Student: The target is an alpha-D-phosphohexomutase C-terminal domain-containing protein from a Candidatus Aminicenantes bacterium: MVAVAFVLDLLSCRQERLSDVVQRFPPLVFKKIKVPILPEKMYRLMSRLEKELAAKNPDVTDGLTITQPKLWFNIRPSSTEFILRIFIEGEEEQAVEQVSRELEELISQ

The starting nanobody, numbered sequentially, is: QVQLVESGGGLVQAGGSLRLSCAASGFTSNPFRVAWYRQAPGKEREWVAAIYVALDITKYADSVKGRFTISRDNAKNTVYLQMNSLKPEDTAVYYCYVKRRDEYWGQGTQVTVSA

Co-folded model of the target and the binder:
Amino acid sequence: MVAVAFVLDLLSCRQERLSDVVQRFPPLVFKKIKVPILPEKMYRLMSRLEKELAAKNPDVTDGLTITQPKLWFNIRPSSTEFILRIFIEGEEEQAVEQVSRELEELISQ
Amino acid sequence: QVQLVESGGGLVQAGGSLRLSCAASGFTSNPFRVAWYRQAPGKEREWVAAIYVALDITKYADSVKGRFTISRDNAKNTVYLQMNSLKPEDTAVYYCYVKRRDEYWGQGTQVTVSA
């Protein structure tokens, strides 16, 4: 993507802080969630989520990654920590918060 | 005041169809989840269908998958449940459910399916 290439060019300068570079682009909202999950239930939960999110065409290279026009999220198991890691990034705080709450509800079923 | 009002219930023969409506009022923001539940006599209330609004996905209980369709009309603040190929075991009071920060329930509408 063009934005990724531009960020990589700026980081090659080595003496600029990432926070200075981010000020040149639209601000993004991040949210990280950790959901405790028993190791014996991890595979079953990830399989269920893949089926329930199938209509959104998830990228399964690293857990489940779904990209929408102005928001993306990733769901990834950590068997060593017995948690499900969720990352959400988007352009609008309200959209990130709403996706976060819906994912937590979907997972707790 | 937030209110949910269901309509469209009634008596129908097995194999028939009904469309339930849930008119929502008093909400100031979009819901996180909208759903239909049902409660048959002598049984616990059970989940039937849901829309996860931001994720833009729908889910159905196995017992209704392929026969029921949940949908939403944002302009009318209305949630629908299209029920096709109805069976006597679908007889129940059907409740509209909306999740925001709090949970909201309608008063219910009776659906009766005769053999």

Tutor: All structures and outcomes here are computed predictions, plausible but unconfirmed by measurement.

Student: What does A54->V do in the nanobody's CDR2?

Tutor: A54 rests against target Q98 and V99, and its backbone hydrogen-bonds to target E102. Predicted affinity decreases. Valine adds contact with E102, but nanobody R33 loses its salt bridge to target E105, suggesting that the extra bulk shifts the binder.

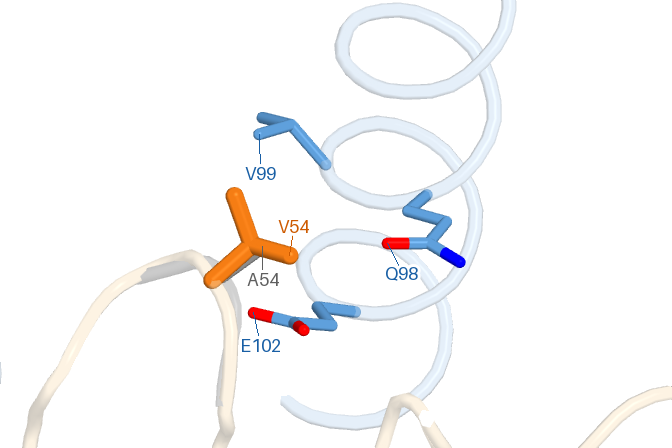
A54->V near target Q98, V99 and E102, with the old side chain gray, the new one orange and target residues blue. These views use one predicted model apiece and draw its polar contacts as dashes; the discussion ignores those that don't recur across predictions.

Student: And Y52->I?

Tutor: This CDR2 tyrosine lies across target E102, E105 and L106. The variant is predicted to bind far worse, with no reliable pose. Isoleucine probably cannot cover the helix as the broad ring does.

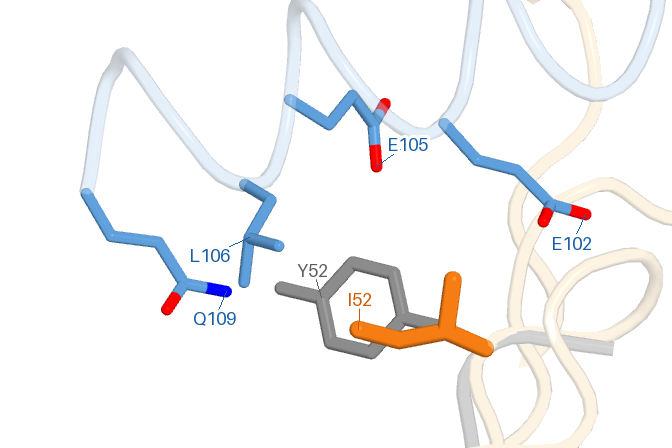
Y52->I near target E102, E105 and L106.

Student: What about A54->V + L55->M?

Tutor: Next to A54, nanobody L55 nestles against target F73, E102 and L103. The pair underperforms badly in silico, leaving the pose uncertain. That is worse than valine alone, so flexible methionine may fit this largely hydrophobic patch poorly.

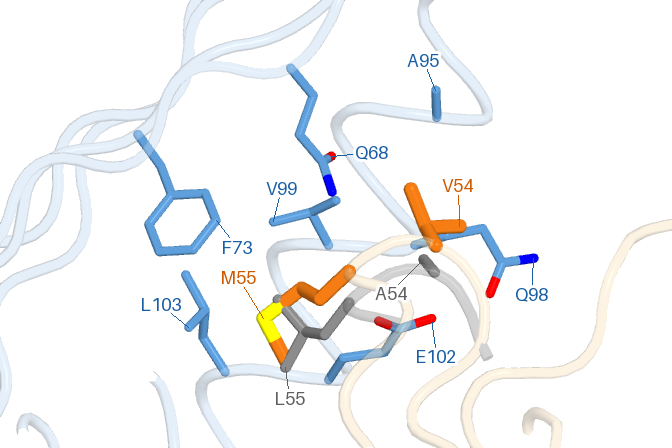
A54->V + L55->M near target F73, V99, E102 and L103.

Student: Suppose it's N30->L + A54->V?

Tutor: N30, in CDR1, has no lasting target contact, while A54 meets target Q98 and V99. Predicted affinity decreases sharply, and no clear pose emerges. The contacts don't explain why adding leucine deepens the loss.

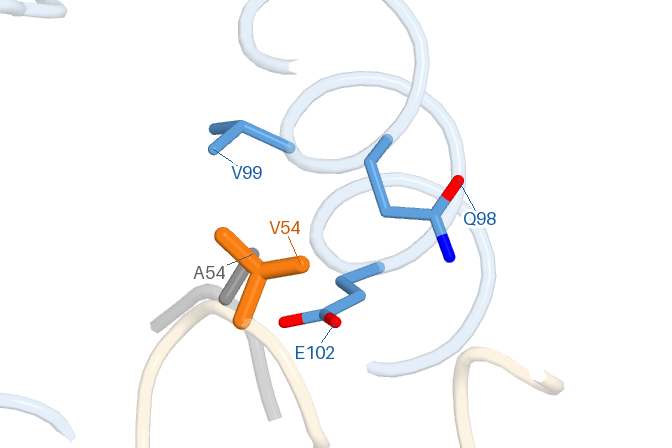
A54->V near target Q98, V99 and E102.

Student: How does L55->R + K59->L fare?

Tutor: L55 occupies the target's F73 patch. Nanobody K59 forms a salt bridge with target E52, touches L106, hydrogen-bonds to Q109 and sits near the like-charged R48. The variant is predicted to bind much worse and has no dependable pose. Burying a charge and removing a salt bridge could both hurt.

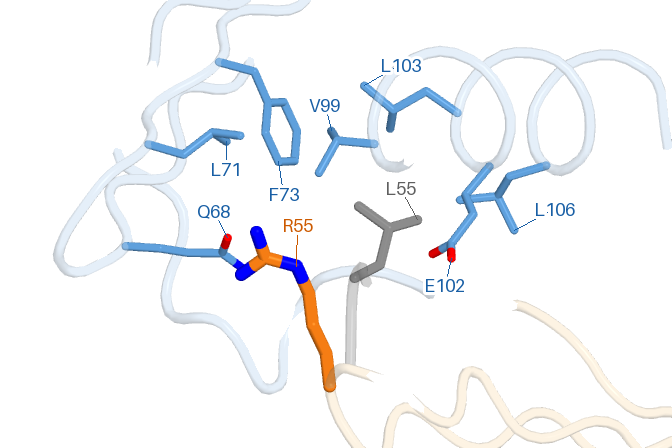
L55->R laid onto the earlier design's pose, near target F73, E102 and L103.

Student: And A54->K + K59->Y?

Tutor: These replace the alanine beside target V99 and the lysine paired with target E52. Predicted affinity decreases steeply, and the placement is unresolved. Lysine may crowd position 54, and tyrosine cannot supply the lost charge.

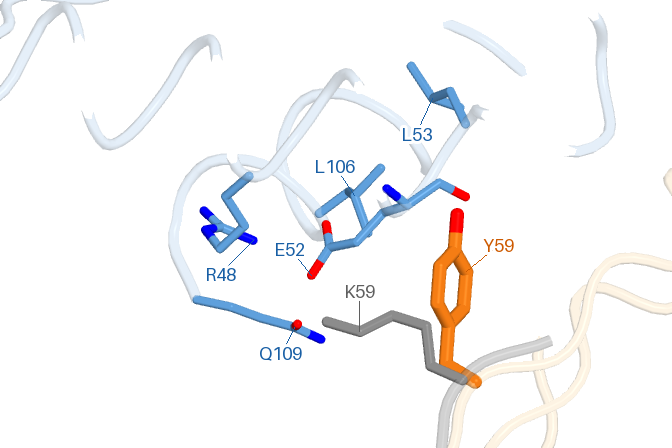
K59->Y laid onto the earlier design's pose, near target R48, E52 and Q109.

Student: What happens with Y52->T + I57->V?

Tutor: Y52 covers target E102, E105 and L106; nanobody I57 touches target K56 and L106. The variant underperforms in silico. Threonine misses target E105, valine trades target K56 for E52, and nanobody R33 and D56 lose their salt bridges. Smaller side chains probably loosen the fit.

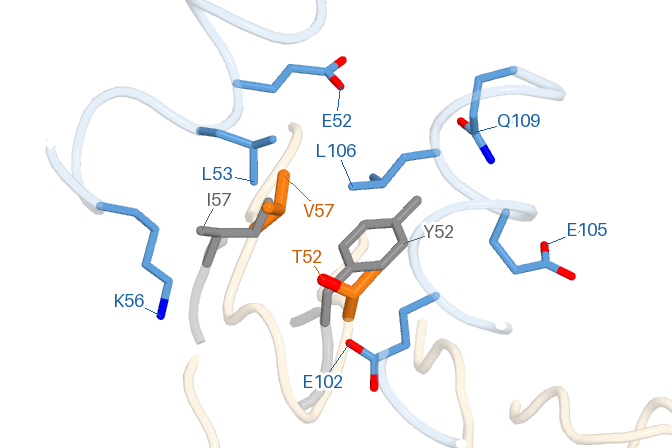
Y52->T + I57->V near target E52, K56, E105 and L106.

Student: How about R33->V + A54->F?

Tutor: R33, in CDR1, pairs with target E105, and A54 sits against target Q98 and V99. Predicted affinity decreases greatly, with no convincing pose. The missing charge, an oversized ring, or both could be responsible.

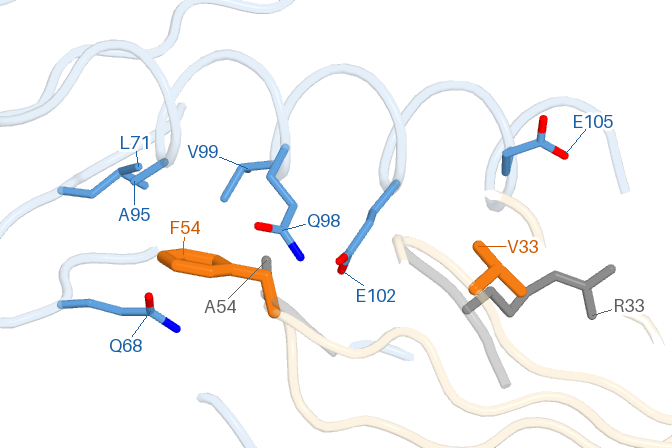
R33->V + A54->F near target Q98, V99 and E105.

Student: And F32->L + L55->Y?

Tutor: F32, in CDR1, leans on target Q98 and R101, while L55 meets target F73 and L103. This is predicted to bind far worse, without a settled pose. Tyrosine may be too large for leucine's niche, though neither edit is isolated.

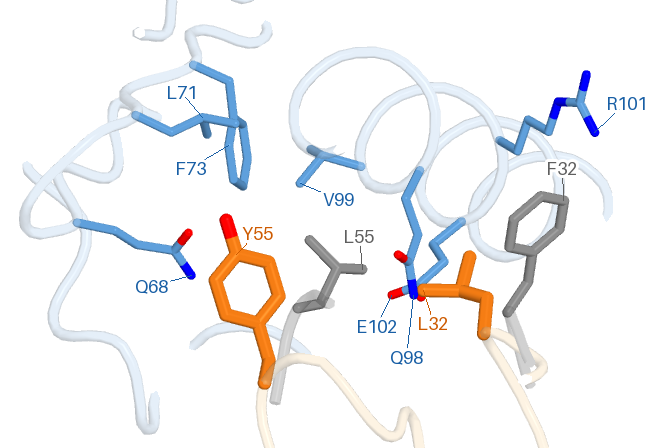
F32->L + L55->Y laid onto the earlier design's pose, near target F73, Q98 and R101.

Student: What comes of F32->H + V53->R?

Tutor: F32 touches target Q98 and R101, and nanobody V53 hydrogen-bonds through its backbone to target E102. Predicted affinity is essentially unchanged. Histidine contacts E102 instead, and nanobody Y52 slips off target E105. Arginine keeps the backbone bond, which may explain the tolerance.

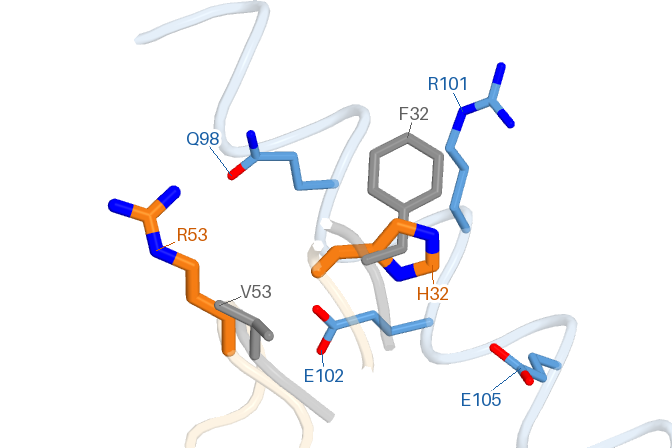
F32->H + V53->R near target Q98, R101 and E102.

Student: And F32->Y alone?

Tutor: It adds a hydroxyl to the ring against target Q98 and R101. The variant outperforms the starting design in silico and becomes the best design so far. Both contacts persist, while nanobody K59 leaves target L106, so the contacts don't explain the gain.

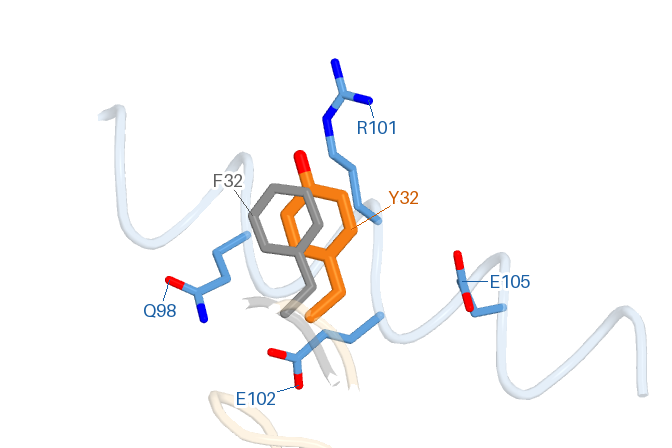
F32->Y near target Q98 and R101.

Student: With Y32 in place, what does N30->L + A54->V do?

Tutor: N30 now grazes target Q98, and A54 still meets target Q98 and V99. Predicted affinity decreases sharply, with no trustworthy pose. Tyrosine evidently doesn't rescue this pair.

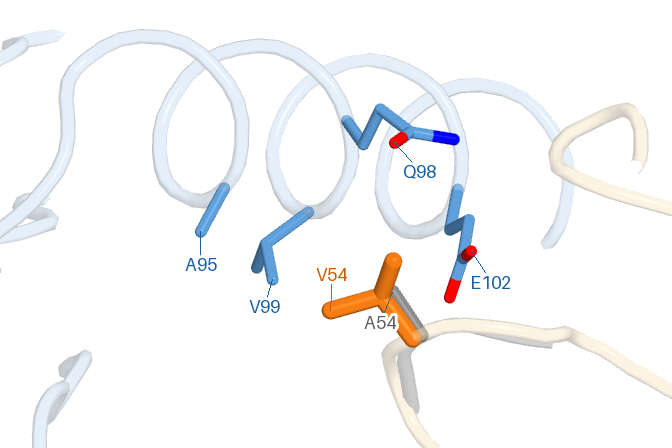
A54->V near target Q98, V99 and E102.

Student: What about N30->L + Y32->I?

Tutor: N30 only brushes target Q98; Y32 rests on target Q98 and R101. The variant is predicted to bind better, and both edits are kept. Leucine settles against Q98, isoleucine spans target R101, E102 and E105, and nanobody R33 adds packing against E105. Aliphatic side chains may suit the carbon stems of these polar residues, though the credit can't be divided.

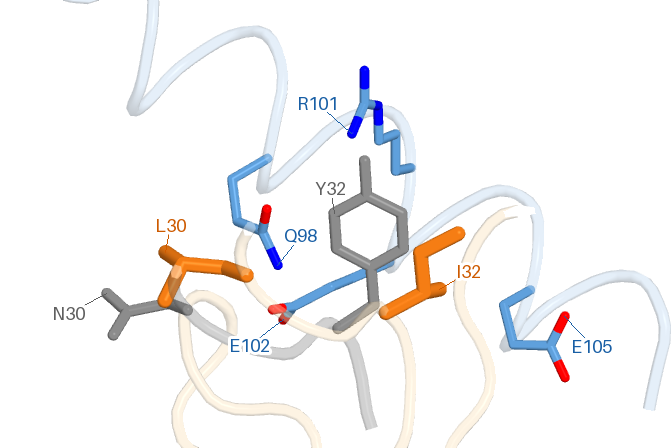
N30->L + Y32->I near target Q98, R101, E102 and E105.

Student: And Y52->D + V53->I?

Tutor: Y52 covers target E102, E105 and L106, and V53's backbone bonds to E102. The variant falls far behind the best design so far in silico, lacking a clear pose. Aspartate removes the ring and approaches two target glutamates, probably causing repulsion.

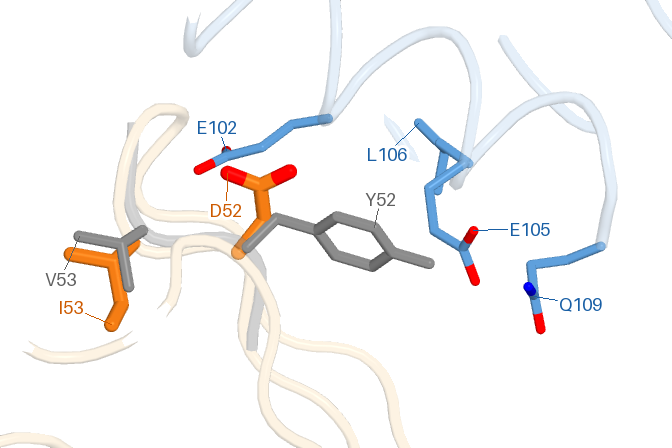
Y52->D + V53->I laid onto the earlier design's pose, near target E102, E105 and L106.

Student: How does P31->A + L55->P do?

Tutor: The backbone of nanobody P31 hydrogen-bonds to target Q98, and that of L55 to target E102. Predicted affinity decreases greatly, and the pose is in doubt. Proline has no backbone NH to donate, and alanine may slacken CDR1.

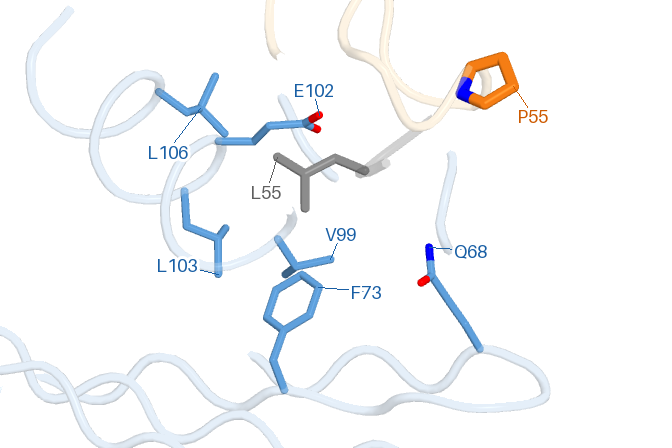
L55->P laid onto the earlier design's pose, near target F73, E102 and L103.

Student: What about A54->V + D56->N?

Tutor: A54 now touches target Q98 and keeps its backbone bond to E102; nanobody D56 forms a salt bridge with target K56. Predicted affinity increases, making this the best design so far. Valine retains alanine's contacts, but asparagine only skims K56, while nanobody L30 and I57 lose target Q98 and L106, respectively. Those changes don't explain the gain. Valine's effect may depend on N56 or the altered CDR1.

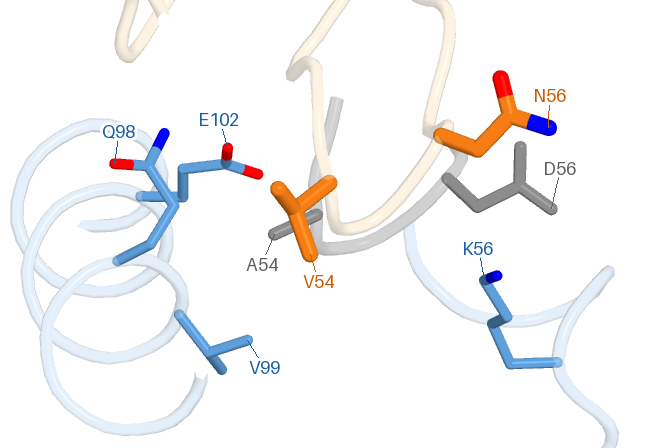
A54->V + D56->N near target K56, Q98, V99 and E102.

Student: And I32->Q + Y97->K?

Tutor: I32 lies against target R101, E102 and E105; Y97, in the nanobody's CDR3, has no persistent target contact. The variant is predicted to bind much worse, with no reliable pose. Glutamine may weaken the packing, or lysine may disturb the nanobody itself.

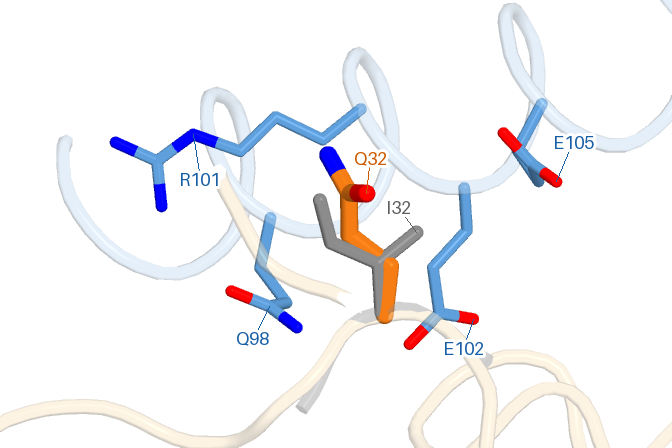
I32->Q near target R101, E102 and E105.

Student: Which design is best overall?

Tutor: The one carrying N30->L + F32->I + A54->V + D56->N, which is predicted to bind far better than the start, with a confidently modelled interface: QVQLVESGGGLVQAGGSLRLSCAASGFTSLPIRVAWYRQAPGKEREWVAAIYVVLNITKYADSVKGRFTISRDNAKNTVYLQMNSLKPEDTAVYYCYVKRRDEYWGQGTQVTVSA

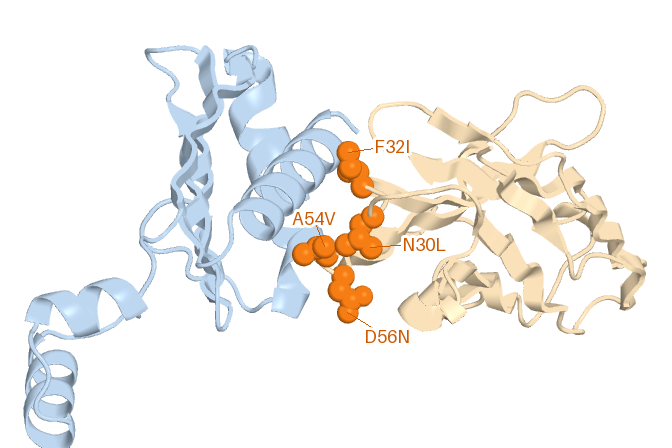
The final complex, with the target pale blue, the nanobody pale orange and side chains that differ from the start as orange spheres.

Student: So what does this target want from a binder?

Tutor: The predictions favor CDR1 and CDR2 gripping the target helix around E102, which hydrogen-bonds to the backbone of nanobody residues 53 to 55. They favor a broad ring at nanobody position 52 over target E105 and L106, leucine at 55 against target F73 and L103, and isoleucine at 57 by target L53 and K56. Nanobody K59 pairs with target E52, R33 reaches target E105 and Q109, and P31's backbone holds target Q98.

Nanobody position 32 accepts tyrosine, or isoleucine alongside L30. Valine at 54 is favored only in the company of N56, L30 and I32, and the salt bridge at 56 appears dispensable there. The predictions argue against shrinking Y52 and, less firmly because those edits come in pairs, against replacing L55, putting long or bulky residues at 54, or removing the charges at 33 and 59.